Variants of a minibinder against the S1 motif domain of exoribonuclease 2

The target was the S1 motif domain of exoribonuclease 2 from Buchnera aphidicola subsp. Schizaphis graminum.

Target sequence: NKKFNAEIIDVSRSGIRAKLLENGANVFIPALFLHPIREELVFNQETGKVFIKGVLYYKISDLITVVLSEIRLQTRSIIARID

Starting binder sequence: MTRREIRELEALVQPIADIVEEGVHEFGDKPEYREELDRSASEFLEHMLDVNGIHSEEKREFARRKFKAEVKRRAEAVFAQ

Modelled complex:
């Protein structure tokens, strides 16, 4: 599976939105791909931060590596997961 | 809803359920994930309905019903392994 470097540009209860450095494409990483125990996963949209068990794990401007889902959506949304 | 609208909603739901199933394969061996799957999957569906411009409550309820059935069926098959 090809890996892409991406910059986190937004967070919400649904997940993380990131932009691929290679080509500028937006990808979405659903919360269901971030951590197996949803109760432990907390998004603060106002500060752009994501906490797991109260520990800061991701934030806007973080550089991450993602793998794109091969599942095709009818929308322009590209789904990814953090490597 | 028209017949075409129903088909479009069903076509939207299937790949979203496919993506949820990917998560089930990755994390499904954890009991806590199984317990919270409905909530996590519902949050993802609501997001996907929003980005696809599906705002009619009738359409959203239809999508929720079809999606919940698909996710249940797929997760139970994975959990039974």

All structures and binding effects described here come from computation rather than measurement.

1. Predicted binding by the Pro15→Leu mutant trailed far behind that of its parent, the starting design. Pro15, in the binder's first helix, had rested against target Leu73. With leucine there, the binder could not be placed reliably on the target. Both side chains are nonpolar, so the loss may reflect leucine's greater bulk or a helix shape that depended on proline. The parent was kept.

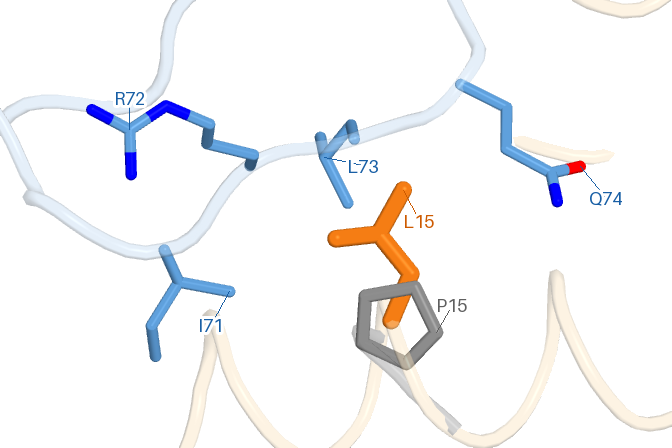
Pro15→Leu is laid onto the parent's pose near target Ile71, Arg72, Leu73 and Gln74, with the old side chain gray, the new one orange and target residues blue. These views use one predicted model apiece and draw its polar contacts as dashes; only those that persist from model to model count as bonds in the text.

2. Glu8→Met + Phe27→Ile was computed to be strongly unfavorable for binding. In the parent's first helix, Glu8 only grazed target Gln74, whereas Phe27 lay against target Phe33 and Pro36. The mutant had no dependable binding arrangement. Losing an aromatic ring suited to these target rings is a plausible cause, although neither change was tested alone. Both were discarded.

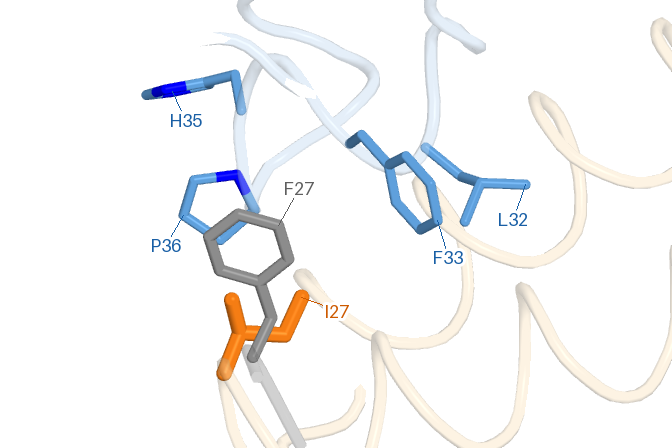
Phe27→Ile is overlaid on the parent's pose beside target Leu32, Phe33, His35 and Pro36.

3. Once Glu32→Ile + Tyr33→Val was made, the binder was expected to grip the target more loosely than the parent did. Glu32, in the binder's loop, had touched target Ile37, but isoleucine found no lasting partner. Val33, in the binder's second helix, retained tyrosine's contact with target Pro36. Binder Pro15 lost target Leu73, and binder Ile19 traded target Leu73 and Ile79 for Pro30 and Leu32, suggesting a shift to a poorer fit. The parent stayed.

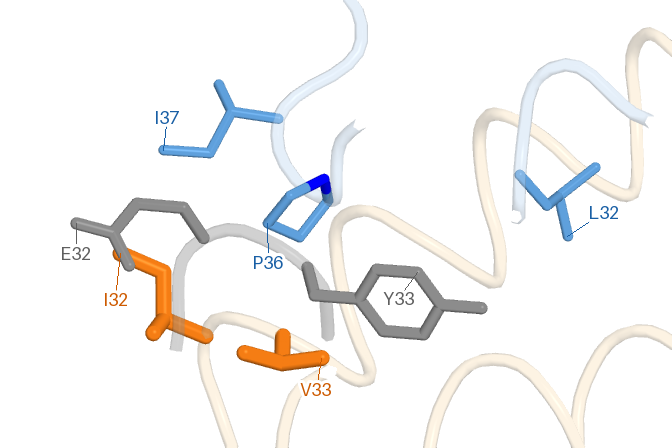
Glu32→Ile + Tyr33→Val is shown with target Leu32, Pro36 and Ile37.

4. With Tyr33→Glu + Phe44→Arg in place, the modelled binder fell far short of the parent. Both positions lie in the binder's second helix, where Tyr33 had met target Pro36 and Phe44 had nestled among target Phe28, Pro30, Leu32 and Ile79. No trustworthy complex emerged. Burying charged groups against nonpolar surfaces is costly, which probably explains the result, though the share of each change is unknown. Neither was retained.

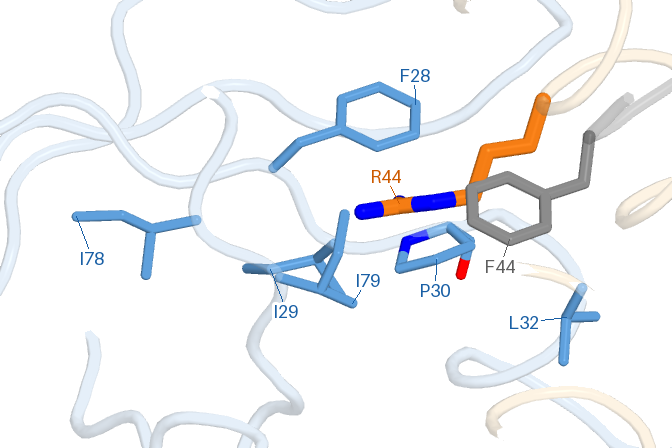
Phe44→Arg is superimposed on the parent's pose among target Phe28, Pro30, Leu32 and Ile79.

5. When Lys30→Tyr + Glu36→Gln was introduced, predicted binding went down sharply. Lys30 in the binder's loop had leaned on target Pro36. Glu36, in the binder's second helix, had hydrogen-bonded to the backbone of target Arg38 and Glu39, despite the latter's like charge. The mutant's placement was too uncertain to interpret. Glutamine may have accepted those bonds less well, or tyrosine may have fitted the loop poorly. The pair was dropped.

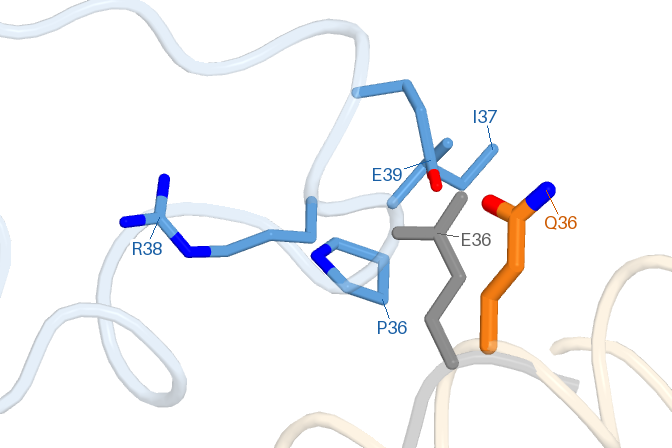
Glu36→Gln is shown beside target Pro36, Ile37, Arg38 and Glu39.

6. Computed binding by the Glu32→Gly mutant surpassed that of the parent. The loop glutamate had lain against target Ile37, which glycine only brushed. Elsewhere, binder Phe27 gained contact with target His35, binder Arg39 with target Arg38, and binder Met48 with target Leu73. Glycine permits backbone angles that other residues disfavor, so it may have let the helices settle more closely. This mutant became the parent.

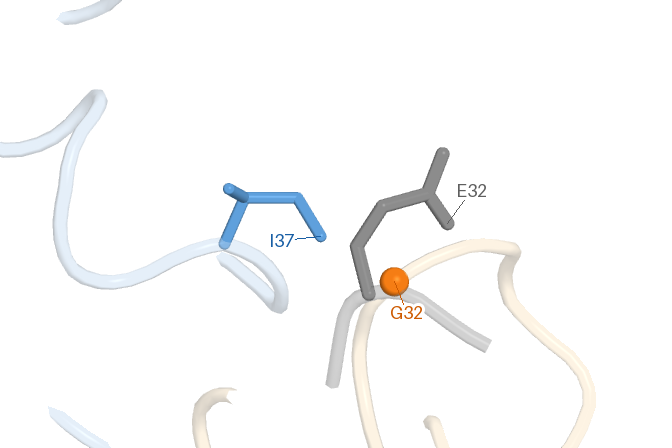
Glu32→Gly is shown next to target Ile37.

7. Glu36→Leu was highly unfavorable in the prediction. Leucine preserved this second-helix position's packing against target Ile37 and Arg38 and removed the like-charge pairing with target Glu39. However, its hydrocarbon side chain could not reproduce the hydrogen bonds to the backbone of target Arg38 and Glu39. Those bonds apparently mattered more than the repulsion, and the change was rejected.

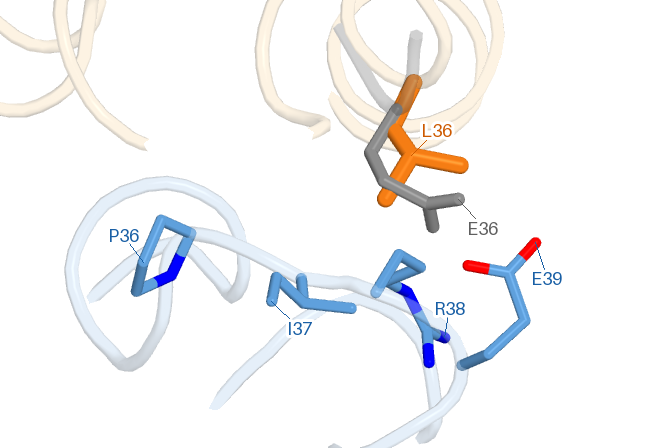
Glu36→Leu is drawn with target Pro36, Ile37, Arg38 and Glu39.

8. After Glu26→Met + Asn52→Gln, the binder was predicted to hold the target far more tightly than the parent did. Glu26 in the binder's first helix had formed a salt bridge with target Arg81, whereas methionine lay against both Arg81 and target Phe33. Gln52 in the binder's second helix kept asparagine's contact with target Thr75. Binder Leu12 also reached target Gln74, binder Phe27 reached target Leu34, and binder His47 hydrogen-bonded to target Ser14. Binder Glu36 lost both its hydrogen bond and its repulsion with target Glu39. Broader nonpolar coverage may have helped, but neither change was isolated. Both were carried forward.

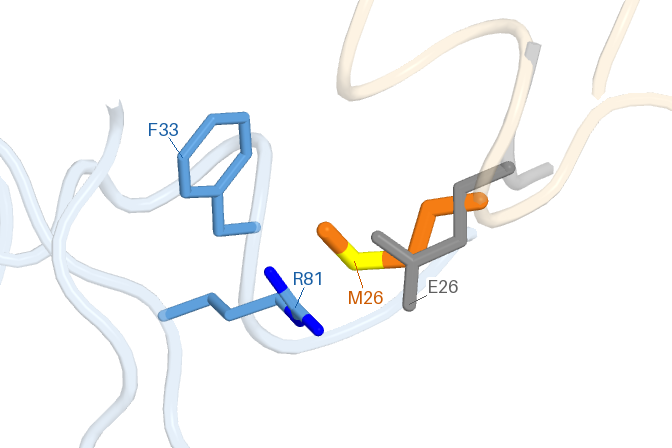
Glu26→Met is shown with target Phe33 and Arg81.

9. Carrying Gly23→Gln + Glu36→Ile, the binder greatly underperformed the parent in the calculation. Gly23 in the binder's first helix had been just within reach of target Leu32 and Phe33, while binder Glu36 touched target Ile37 and bonded to the backbone of target Arg38. The mutant could not be positioned with confidence. Isoleucine's side chain cannot form that bond, and glutamine may have crowded the space left by glycine. The parent was retained.

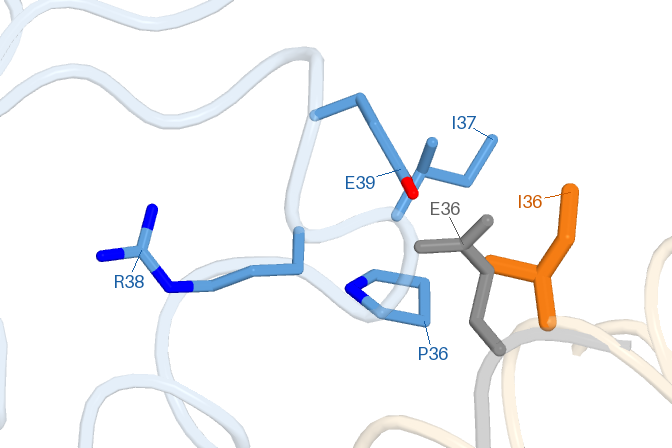
Glu36→Ile appears alongside target Pro36, Ile37, Arg38 and Glu39.

10. Making Phe44→Tyr lowered predicted binding. The phenylalanine, in the binder's second helix, had sat against target Pro30 and Leu32. Tyrosine kept Leu32 and hydrogen-bonded to the backbone of target Ser14, but left Pro30. Among other rearrangements, binder Ile19 lost target Ile79 and binder Glu22 lost its hydrogen bond to target Ser69. Accommodating the hydroxyl seems to have cost more than the new bond returned, and phenylalanine stayed.

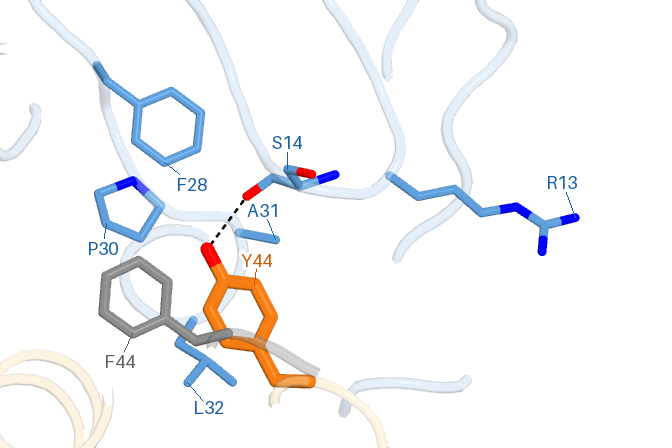
Phe44→Tyr is shown among target Ser14, Phe28, Pro30 and Leu32.

11. Modelled binding by the Gly32→Phe + Gln52→Asp mutant fell below that of the parent. In the binder's loop, phenylalanine merely skimmed target Ile37, as glycine had. Binder position 52 exchanged contact with target Thr75 for a salt bridge to target Arg72. Meanwhile, binder Leu12, Pro15 and Asp18 lost target Gln74, Leu73 and Ile71, respectively. New charge pairing apparently did not repay the lost first-helix packing, though either change could have been responsible. Neither was kept.

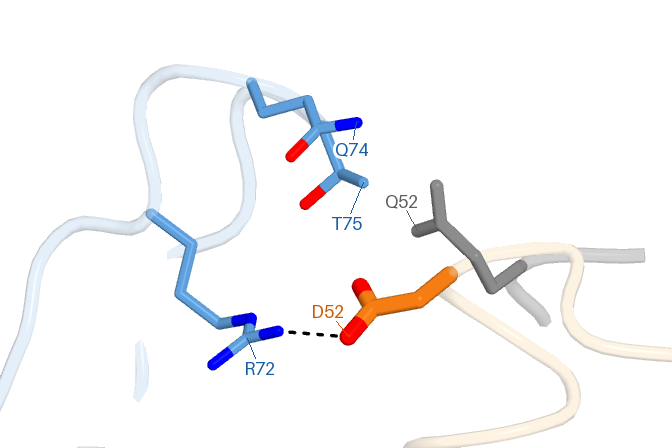
Gln52→Asp is drawn near target Arg72, Gln74 and Thr75.

12. Glu36→Leu, now made in the parent carrying Met26 and Gln52, was again predicted to be very unfavorable. Glutamate had contacted target Ile37 and bonded to the backbone of target Arg38, whereas leucine made only glancing contact with target Pro36. Other interactions also disappeared, including the bond from binder His47 to target Ser14. The improved parent thus still seemed to depend on the backbone bond, and it was left unchanged.

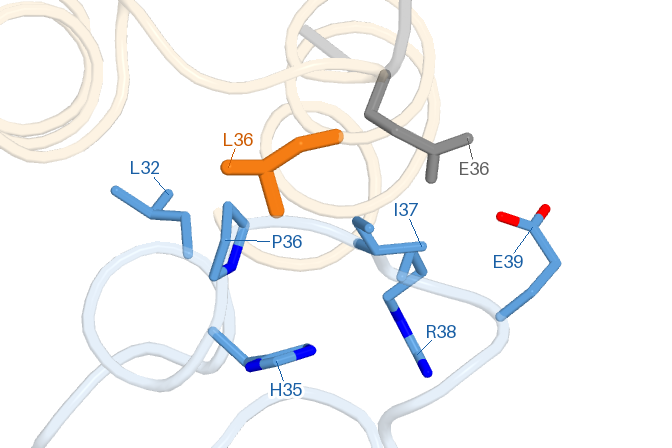
Glu36→Leu is shown with target Leu32 and the stretch from His35 to Glu39.

13. Once Ala11→Gly + Glu22→Leu was made in the first helix, the binder's expected grip was much looser than the parent's. Binder position 11 remained at the fringe of target Gln74. Binder Leu22 still met target Phe33 but lacked glutamate's hydrogen bond to target Ser69, and binder Glu36 lost its bond to the target backbone. The missing polar contacts, glycine's tendency to destabilize helices, or both could account for the result. The changes were set aside.

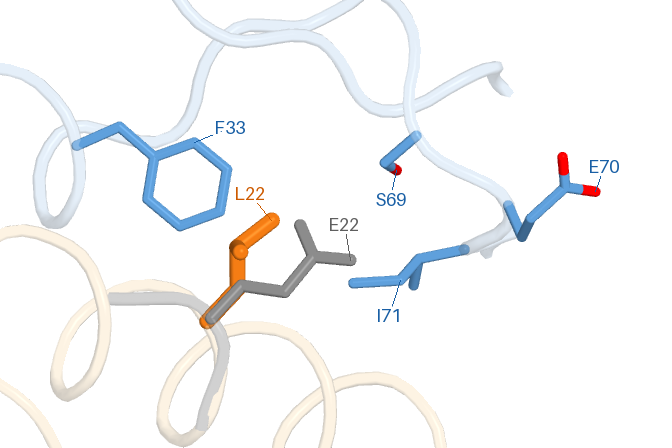
Glu22→Leu appears with target Phe33, Ser69, Glu70 and Ile71.

14. With Lys30→Asn in place, the binder was predicted to underperform the parent. Both the old and the new loop residue touched target Pro36. Binder Glu43 gained a salt bridge to target Arg13, but binder Glu36 came near the like-charged target Glu39, and binder Leu12 lost target Gln74. These mixed shifts do not clearly explain the decline. Lysine was retained.

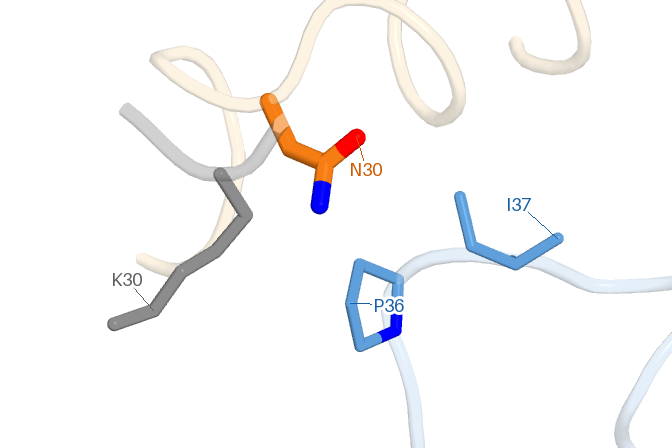
Lys30→Asn is shown beside target Pro36 and Ile37.

15. When Asp18→Ser + Glu43→Asp was made, computed binding stayed about the same. Serine in the binder's first helix touched target Ile71, as aspartate had. In the binder's second helix, the shorter Asp43 lost glutamate's salt bridge to target Arg38 and had no consistent partner. That bridge may have contributed little, unless the serine offset its loss. The parent remained in use.

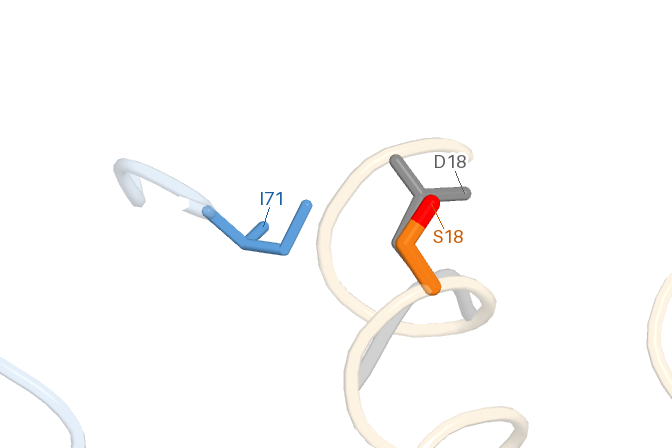
Asp18→Ser is drawn next to target Ile71.

16. Predicted binding by the Asp18→Ala + Glu36→Ser mutant exceeded that of the parent. Binder Ala18 maintained contact with target Ile71, and binder Ser36 preserved both the contact with target Ile37 and the hydrogen bond to the backbone of target Arg38. The unchanged contacts do not explain the gain. Alanine may better suit a helix and a nonpolar neighbor, while serine supplies the bond without bringing negative charge toward target Glu39. Their contributions were not separated, and both changes were kept.

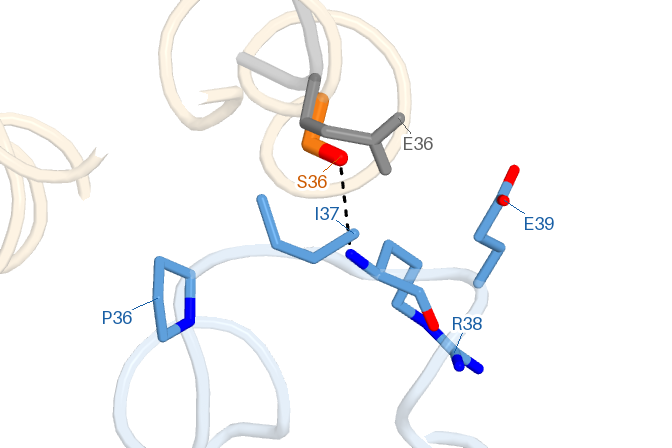
Glu36→Ser is shown with target Pro36, Ile37, Arg38 and Glu39.

The best design overall was mutant 16, which differed from the start by Asp18→Ala + Glu26→Met + Glu32→Gly + Glu36→Ser + Asn52→Gln. Its predicted binding was far better than that of the starting design, and its interface was modelled with confidence.

Final binder sequence: MTRREIRELEALVQPIAAIVEEGVHMFGDKPGYRESLDRSASEFLEHMLDVQGIHSEEKREFARRKFKAEVKRRAEAVFAQ

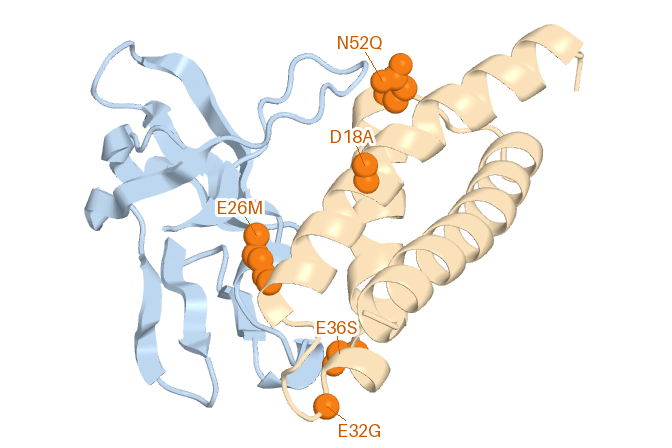
The whole final complex is shown with the target pale blue, the binder pale orange and the side chains that differ from the start as orange spheres.

Against this target, the predictions favor a broad, closely fitted nonpolar face. On the binder's first helix, this means Pro15 against target Leu73, Ala18 and Ile19 against target Ile71, and Met26 and the aromatic Phe27 around target Phe33. On the second, it means Phe44 against target Pro30 and Leu32, with Met48, Val51 and a neutral Gln52 around target Thr75. In and beside the binder's loop, the predictions favor glycine at position 32, with Lys30 and Tyr33 meeting target Pro36. The preferences at binder positions 18, 26, 27, 33 and 52 rest on paired changes, and those at 19, 48 and 51 on contacts alone.

The predictions also favor well-placed hydrogen bonds. Binder position 36 appears to need a side chain that bonds to the backbone of target Arg38, as glutamate and serine did. Polarity alone may not suffice, since the paired mutant containing glutamine fared badly. Bonds from binder Glu22 to target Ser69 and from binder His47 to target Ser14 accompanied the best designs, whereas individual salt bridges seemed less valuable. In the binder, the predictions argue against leucine at 15, purely nonpolar side chains at 36 and possibly 22, and a hydroxyl or, probably, a charge at 44.